Fitting a minibinder to a bacterial arylsulfatase

This site on a bacterial arylsulfatase mixes two kinds of chemistry. Prolines, alanines and phenylalanines offer nonpolar surface, while arginines and glutamates among them need water or a polar partner. A binder has to cover the first kind without stranding the second.

The target sequence is MAPVHDAFRGEWPEARLTNLLDDGLTTERARRPELAEELIERFVDLVRYAHRTGADGILATCSAFGPAIERAAALLPVPVVKPNEAMFRAALARGTDVGMLATFAPSVPTMEDEFAAEAERLGSSAKLRSIVVDSAIDLLRAGDAGSHNRLVAEQAPRLSGCDAVVLAHFSTSQAAERVRARVDVPVFTAPQTAVLALKEAVHGAS

The starting binder, 78 residues long, is RNYDEEYPGEASLYDIEGEYYGTRDVNVYLFYEDGELYADLHFDDGYRLENKKVRWYDENTIVVYVDYDFMYVVELDR

Computed backbone of the complex, before any changes:
Amino acid sequence: MAPVHDAFRGEWPEARLTNLLDDGLTTERARRPELAEELIERFVDLVRYAHRTGADGILATCSAFGPAIERAAALLPVPVVKPNEAMFRAALARGTDVGMLATFAPSVPTMEDEFAAEAERLGSSAKLRSIVVDSAIDLLRAGDAGSHNRLVAEQAPRLSGCDAVVLAHFSTSQAAERVRARVDVPVFTAPQTAVLALKEAVHGAS
Amino acid sequence: RNYDEEYPGEASLYDIEGEYYGTRDVNVYLFYEDGELYADLHFDDGYRLENKKVRWYDENTIVVYVDYDFMYVVELDR
């Protein structure tokens, strides 16, 4: 949550934020895939509730409900933005050689697939080059954000030849300033790009 | 179904952000289909996940992909 709140404060400070959270829904979705349609409908109901309480736009922070996010976007008269889509789209707008810094290795194949799907949708031949920064997530979990950010930034020069760099996880986005100091290409984060995409969608009809 | 390998293990559930959702005891049944590695997971409460894609993380650890953004990291007893 903090990375999303920080992105709003930096990119759209006049926005009023209301958080909706259903941790049980997320866990049940992951553990019980046979209930997917029922859980998708519960998610859509949650988003519909947010709309009824006056939300002008919705940023989904959990990509596990991609189909639910798409259904909600189709059913509601307000923009609904996915967590990572805007980040990958921003990177793809810079070129076809995109680097990614990640801290949680098991998620990398999934993130690479998500990137490839976005590239295909845009007709791009882009490739994602991923670097997993060992030990950084453990340091962050132990409360040492400074060492986390330093370790992530130390690996950034390995991606200097790319057209853009992305930081894989919402928690990785806190390293962005230090990463930007180490490369000459744009560095994109999911919280910042998602907020910008939502702001544009809310302010621009179309 | 004919399994290639079978192991007891501990399965820890994570999302794409690395958020942890708990650990459960499991029996893991590995098999290949069309050259790809899959698993059936039998949890200690009788719940089962079947035909999930698998990648080796290290010698004793696999990643079992539940769906788009959820995965079990499983420490195998082998």
């Amino acid at each position: 949550m903090a990375p999303v709140h920080d992105a709003f404060r930096g990119e759209w400070p006049e926005a009023r934020l209301t958080n909706l959270l259903d941790d049980g829904l997320t866990t049940e979705r992951a553990r019980r895939p046979e209930l997917a349609e029922e859980l998708i409908e519960r998610f859509v109901d949650l988003v519909r509730y947010a709309h009824r309480t006056g939300a002008d736009g919705i940023l989904a922070t959990c990509s596990a409900f991609g189909p639910a996010i798409e259904r909600a976007a189709a059913l509601l008269p307000v923009p609904v933005v996915k967590p990572n889509e805007a980040m990958f789209r921003a990177a793809l707008a810079r070129g076809t050689d995109v680097g990614m810094l990640a801290t949680f290795a098991p998620s990398v194949p999934t993130m690479e697939d998500e990137f490839a799907a976005e590239a295909e949708r845009l007709g791009s031949s882009a490739k994602l080059r991923s670097i997993v920064v060992d030990s950084a997530i453990d340091l962050l979990r132990a409360g040492d954000a400074g060492s986390h950010n330093r370790l992530v930034a130390e690996q950034a020069p390995r991606l200097s030849g790319c057209d853009a760099v992305v930081l894989a996880h919402f928690s990785t986005s806190q390293a962005a300033e230090r990463v930007r100091a180490r490369v000459d290409v744009p560095v994109f984060t999911a919280p910042q790009t998602a907020v910008l995409a939502l702001k544009e969608a809310v302010h621009g009809a179309s | 179904r004919n399994y290639d390998e079978e192991y007891p293990g501990e399965a820890s559930l994570y999302d794409i952000e690395g958020e942890y959702y708990g650990t459960r005891d499991v029996n893991v049944y590995l098999f290949y289909e069309d050259g790809e590695l899959y698993a059936d997971l039998h949890f200690d409460d009788g719940y089962r996940l079947e035909n999930k894609k698998v990648r080796w993380y290290d010698e004793n650890t696999i990643v079992v992909y539940v769906d788009y953004d959820f995965m079990y990291v499983v420490e195998l007893d082998r």

All structures and binding outcomes here come from computation, and none has been measured in the lab.

At the start, the binder's strands lie against two target patches, one around R29, A30 and P33, the other around P106 and P109. A loop carrying the binder's I16, E17 and G18 reaches the target's S107, R141, H169 and F170. Each trial mutates the working design, the best binder so far, and is compared with it.

The first trial makes K52→Y and Y65→I, and the variant is predicted to bind far less tightly. It has no reliable pose. K52 had no steady contact, but Y65 rested on the target's P109 and hydrogen-bonded to the backbone of P106. Isoleucine cannot make that side-chain bond, a plausible cost, though both mutations changed together.

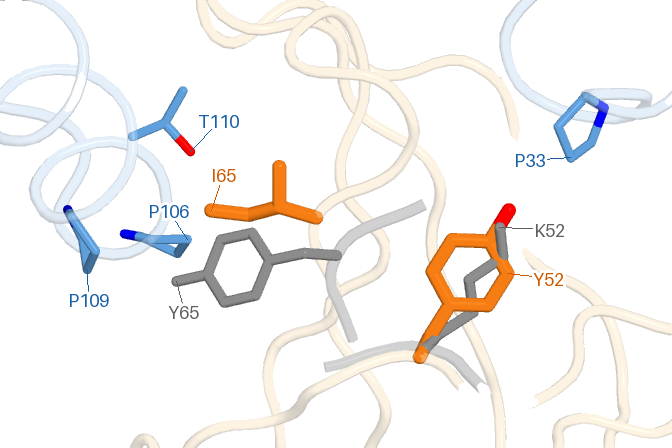
Y65→I and K52→Y laid onto the earlier pose near the target's P33, P106, P109 and T110, with old side chains gray, new ones orange and target residues blue. The close-ups each come from a single predicted structure, whose polar contacts are dashed; the text counts only contacts that most of the models share.

With Y21→W and T61→I, the modelled binding is much looser. Y21 lay against the target's T26, and T61 had no steady partner. The variant's placement is too uncertain to show which mutation is responsible.

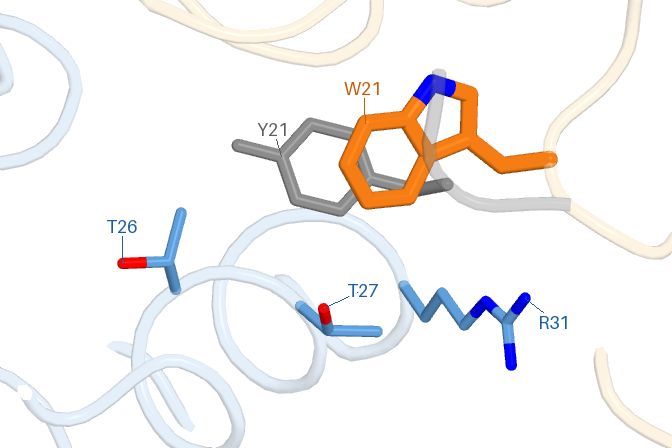
Y21→W laid onto the earlier pose beside the target's T26, T27 and R31.

The next trial combines R55→K, Y65→H, D67→N and Y68→N, and predicted binding is judged far worse. Again no dependable pose emerges. Neutral asparagine cannot keep D67's salt bridge to the target's R29, and both R55 and Y65, which covered the target's P109, are replaced. Any of these could matter.

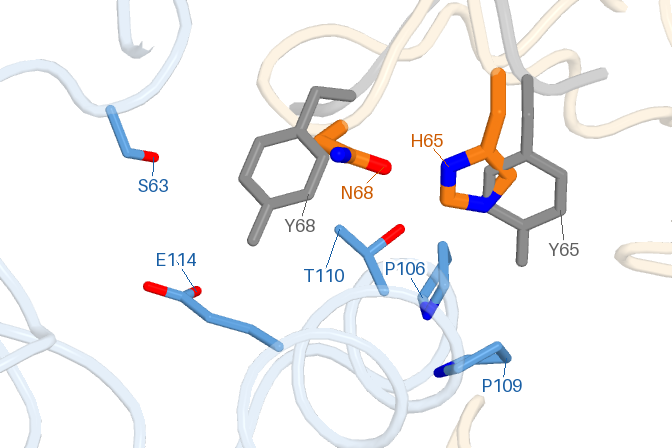
Y68→N and Y65→H laid onto the earlier pose near the target's S63, P106, P109, T110 and E114.

In the E10→R, Y72→F variant, predicted recognition of the target is better. Position 10 has no steady contact either way. Position 72 had none as tyrosine, but as phenylalanine it packs against the target's P33, perhaps because a ring without a hydroxyl settles more easily on proline. The gain comes even though the binder's D67 moves near the like-charged target E34. Both mutations enter the working design.

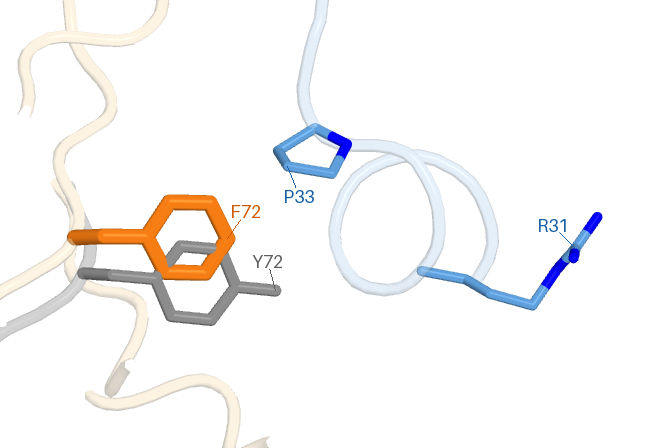
Y72→F beside the target's R31 and P33.

The Y21→W, Y47→Q variant is expected to bind worse. Tryptophan extends position 21's reach from the target's T26 and A30 to R29, C62 and A64. Glutamine keeps contact with the target's P33, leaves R32 and moves a backbone hydrogen bond from E34 to R31. Meanwhile the binder's L13 loses the target's A30 and P33. A wider contact at one position does not guarantee a better interface, and the pair is dropped.

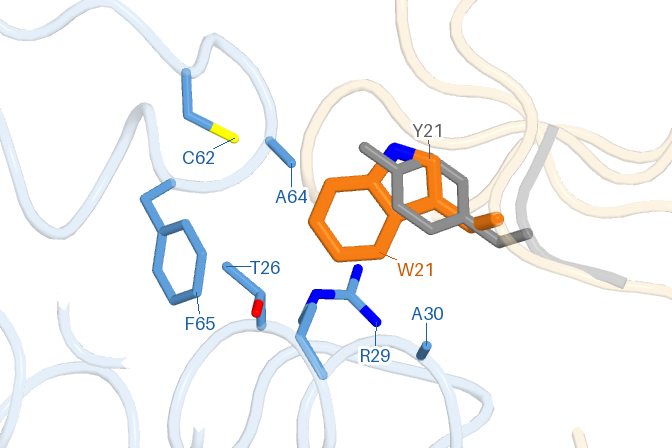
Y21→W among the target's T26, R29, A30, C62, A64 and F65.

Y21→D with K52→G is predicted to bind less tightly. The short, charged aspartate gives up the ring's packing on the target's T26 and A30 and only grazes T27. Glycine removes a salt bridge to the target's E34 that K52 makes in the working design. Either loss could explain the decline.

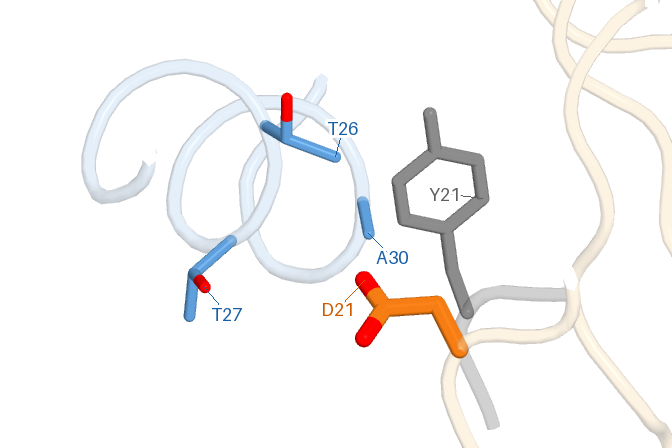
Y21→D near the target's T26, T27 and A30.

With S12→D, Y20→L and Y21→W, modelled binding is tighter, and all three are carried forward. Positions 12 and 20 make no steady contact before or after. The broad tryptophan ring covers the target's T26, R29, A30, C62 and F65. That is the visible gain, but the same mutation appeared in two weaker variants, so its value seems to depend on its companions.

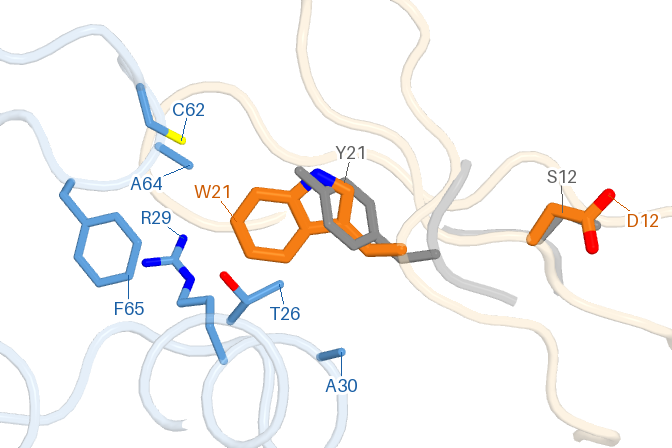
Y21→W and S12→D, shown with the target's T26, R29, A30, C62, A64 and F65.

For E17→D, V63→W and F70→Y, predicted binding is judged about equivalent. The shorter aspartate keeps the hydrogen bond to the target's F170 backbone but no longer packs on H169 and F170. W63 adds the target's A105 to its P106 contact, and Y70 keeps the partners F70 had. The binder's W21 loses the target's R29 and C62. Gains and losses may cancel, and the working design stands.

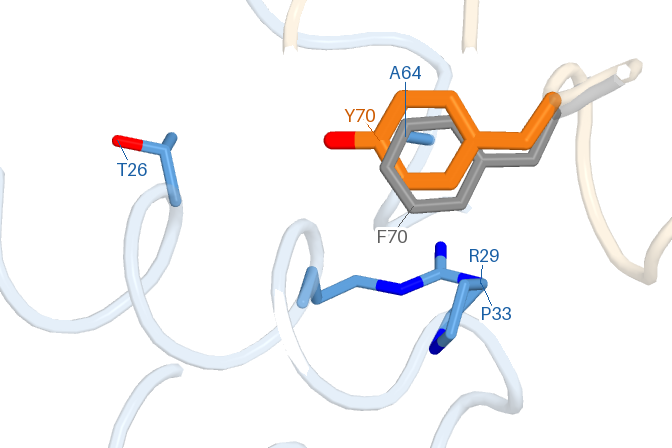
F70→Y beside the target's T26, R29, P33 and A64.

In the L13→I, E17→S, D69→R variant, computed recognition is far poorer. I13 only brushes the target's A30, where leucine covered A30 and P33. Serine loses E17's packing and its bond to the target's F170 backbone. Arginine looks attractive because D69 sits near the target's E114, another acid, yet it forms no salt bridge and forfeits a hydrogen bond to the target's S63.

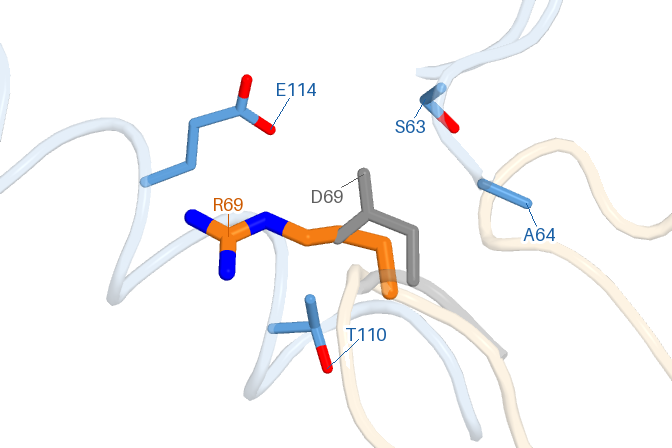
D69→R near the target's S63, A64, T110 and E114.

The I16→F, Y47→A, F72→Y variant is expected to bind much worse. F16 keeps its backbone bonds but trades packing on the target's S107 and M111 for S63. Alanine loses the target's R32 and the bond to the E34 backbone. Restoring the hydroxyl at 72 leaves only glancing contact with the target's P33, consistent with that spot favoring a nonpolar ring.

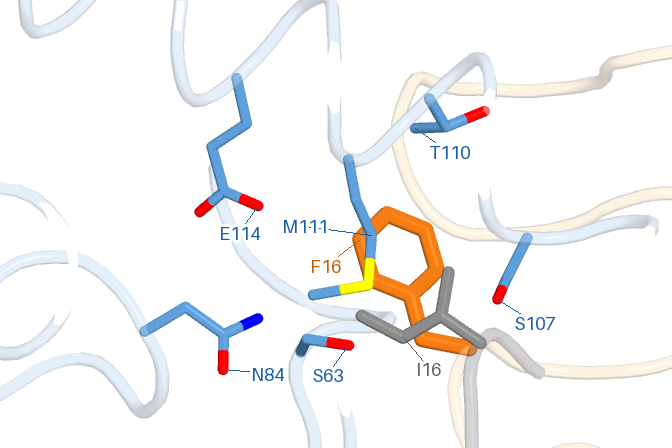
I16→F among the target's S63, N84, S107, T110, M111 and E114.

L13→F with R55→D is predicted to bind far less tightly. Phenylalanine adds the target's R29 to A30 and P33, but the binder's W21 and Y47 lose contacts, which may reflect crowding. Aspartate, much shorter than arginine, no longer reaches the target's P109.

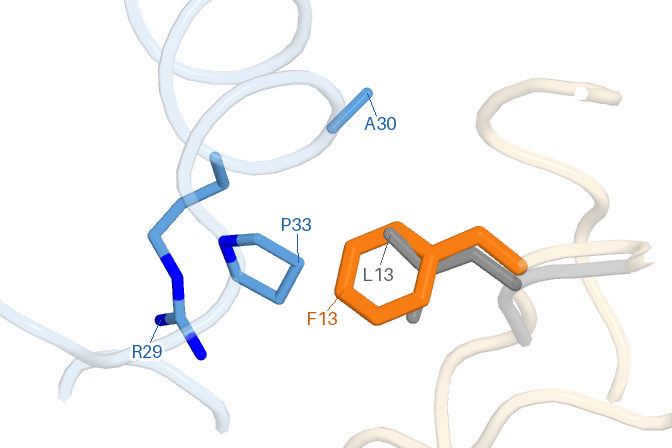
L13→F beside the target's R29, A30 and P33.

With I16→L, G18→E and D69→Y, modelled binding is much looser. E18 gains a salt bridge to the target's R141, in place of glycine's backbone bond, and packs on F104 and I137. However, L16 loses a backbone bond to the target's S107, Y69 loses the hydrogen bond to S63, and the whole binder shifts. The new salt bridge evidently does not make up for the rest.

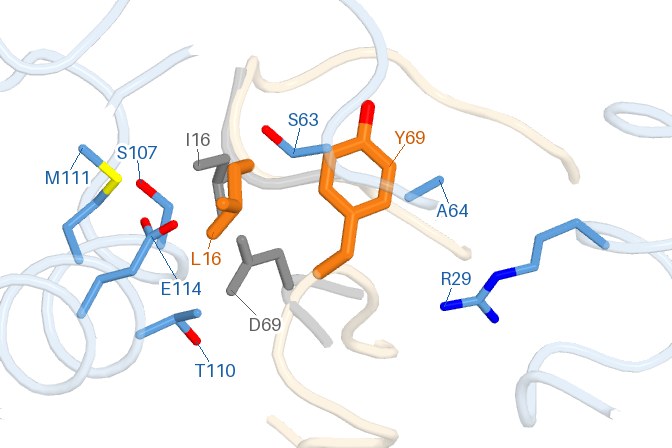
I16→L and D69→Y near the target's R29, S63, A64, S107, T110, M111 and E114.

For E17→K, Y47→Q and F72→L, predicted binding is judged far worse, and no trustworthy pose remains. Lysine cannot accept a hydrogen bond from the target's F170 backbone as glutamate can, and the other two mutations remove both rings from the target's P33. Their separate effects are unknown.

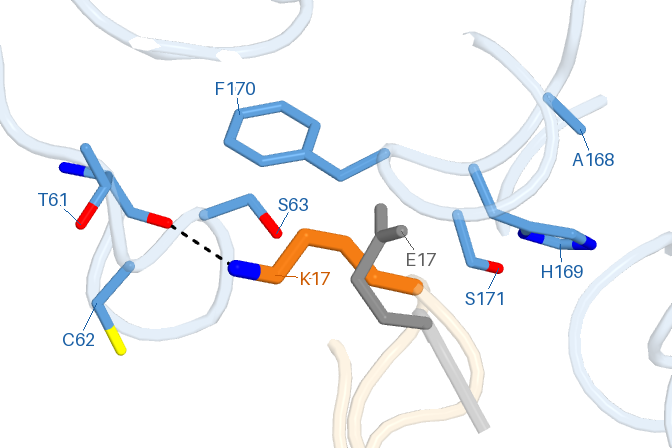
E17→K near the target's C62, S63, H169, F170 and S171.

In the I16→L, W21→V variant, computed recognition is poorer. Leucine keeps the packing on the target's S107, T110 and M111, but again lacks the S107 backbone bond. Valine retains only the target's T26 and A30 from tryptophan's footprint, suggesting it is too small for this surface.

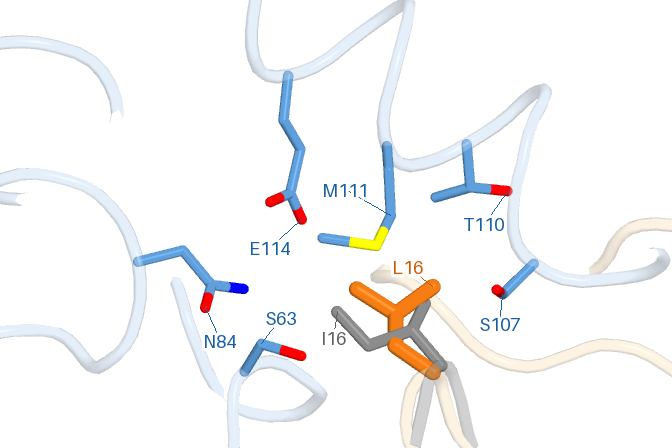
I16→L among the target's S63, S107, T110 and M111.

The R24→K, Y47→Q, I62→V, F70→I variant is expected to bind better. K24 gives up a hydrogen bond to the target's R31 backbone, while Q47 makes one there and packs on R32. The binder's L49 picks up the target's P33. I70 keeps the target's R29 and P33 but leaves A64, and position 62 has no steady contact. These exchanges do not clearly explain the gain, especially as Y47→Q also appeared in weaker variants. All four mutations join the working design.

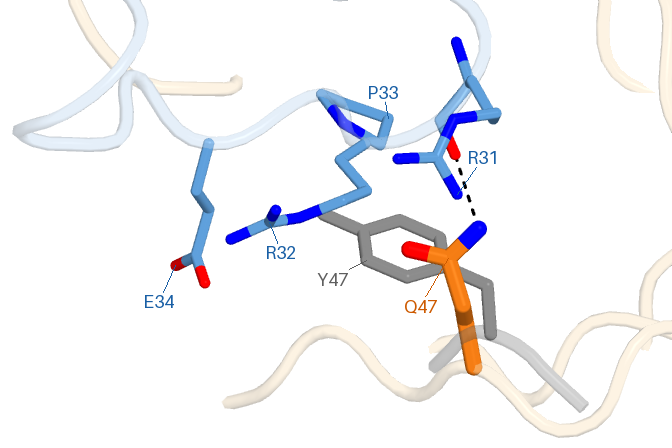
Y47→Q beside the target's R31, R32, P33 and E34.

Y14→M, Y68→E and D69→S together are predicted to bind less tightly. Methionine still touches the target's F104. Glutamate, however, abandons Y68's nonpolar seat on the target's L35, A64 and P67. Serine removes the like charge near the target's E114 but also loses the S63 hydrogen bond. The working design is kept.

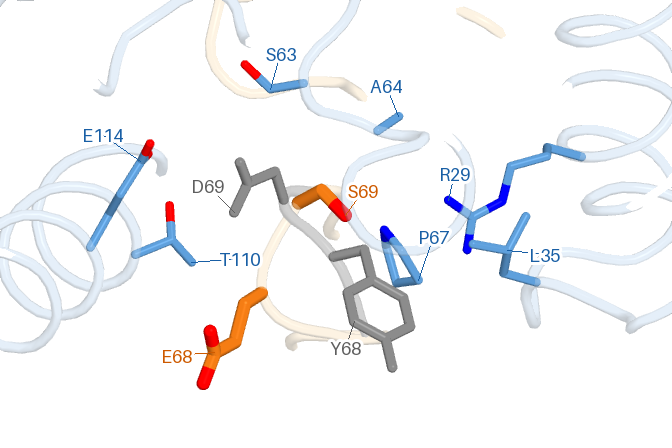
D69→S and Y68→E near the target's L35, S63, A64, P67, T110 and E114.

The best design overall therefore carries E10→R, S12→D, Y20→L, Y21→W, R24→K, Y47→Q, I62→V, F70→I and Y72→F. It has a confidently modelled interface and is predicted to bind far better than the starting binder.

Its sequence is RNYDEEYPGRADLYDIEGELWGTKDVNVYLFYEDGELYADLHFDDGQRLENKKVRWYDENTVVVYVDYDIMFVVELDR

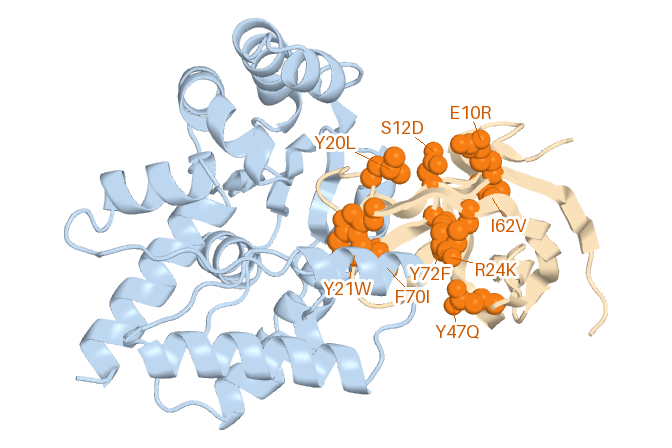
The whole final complex, with the target pale blue, the binder pale orange and side chains that differ from the start as orange spheres.

Because mutations were always tried in groups, the predictions describe tendencies. They favor nonpolar cover for the target's R29 to P33 stretch: leucine at binder position 13, tryptophan at 21 in suitable company, isoleucine at 70 and phenylalanine at 72. Polar partners border this patch, with the binder's D67 pairing with target R29, K52 with target E34, and Q47 with the target's R31 backbone. Around the target's P106 and P109, they favor keeping the binder's long R55 and hydrogen-bonding Y65.

In the binder's loops, the predictions favor isoleucine at 16, an acid at 17 for the target's F170 backbone, glycine at 18, tyrosine at 68 and aspartate at 69 for the target's S63. They argue against small side chains at 21, a hydroxyl on the ring at 72, bulkier rings at 13 or 16, and trading an established hydrogen bond for a charge pairing that merely looks better.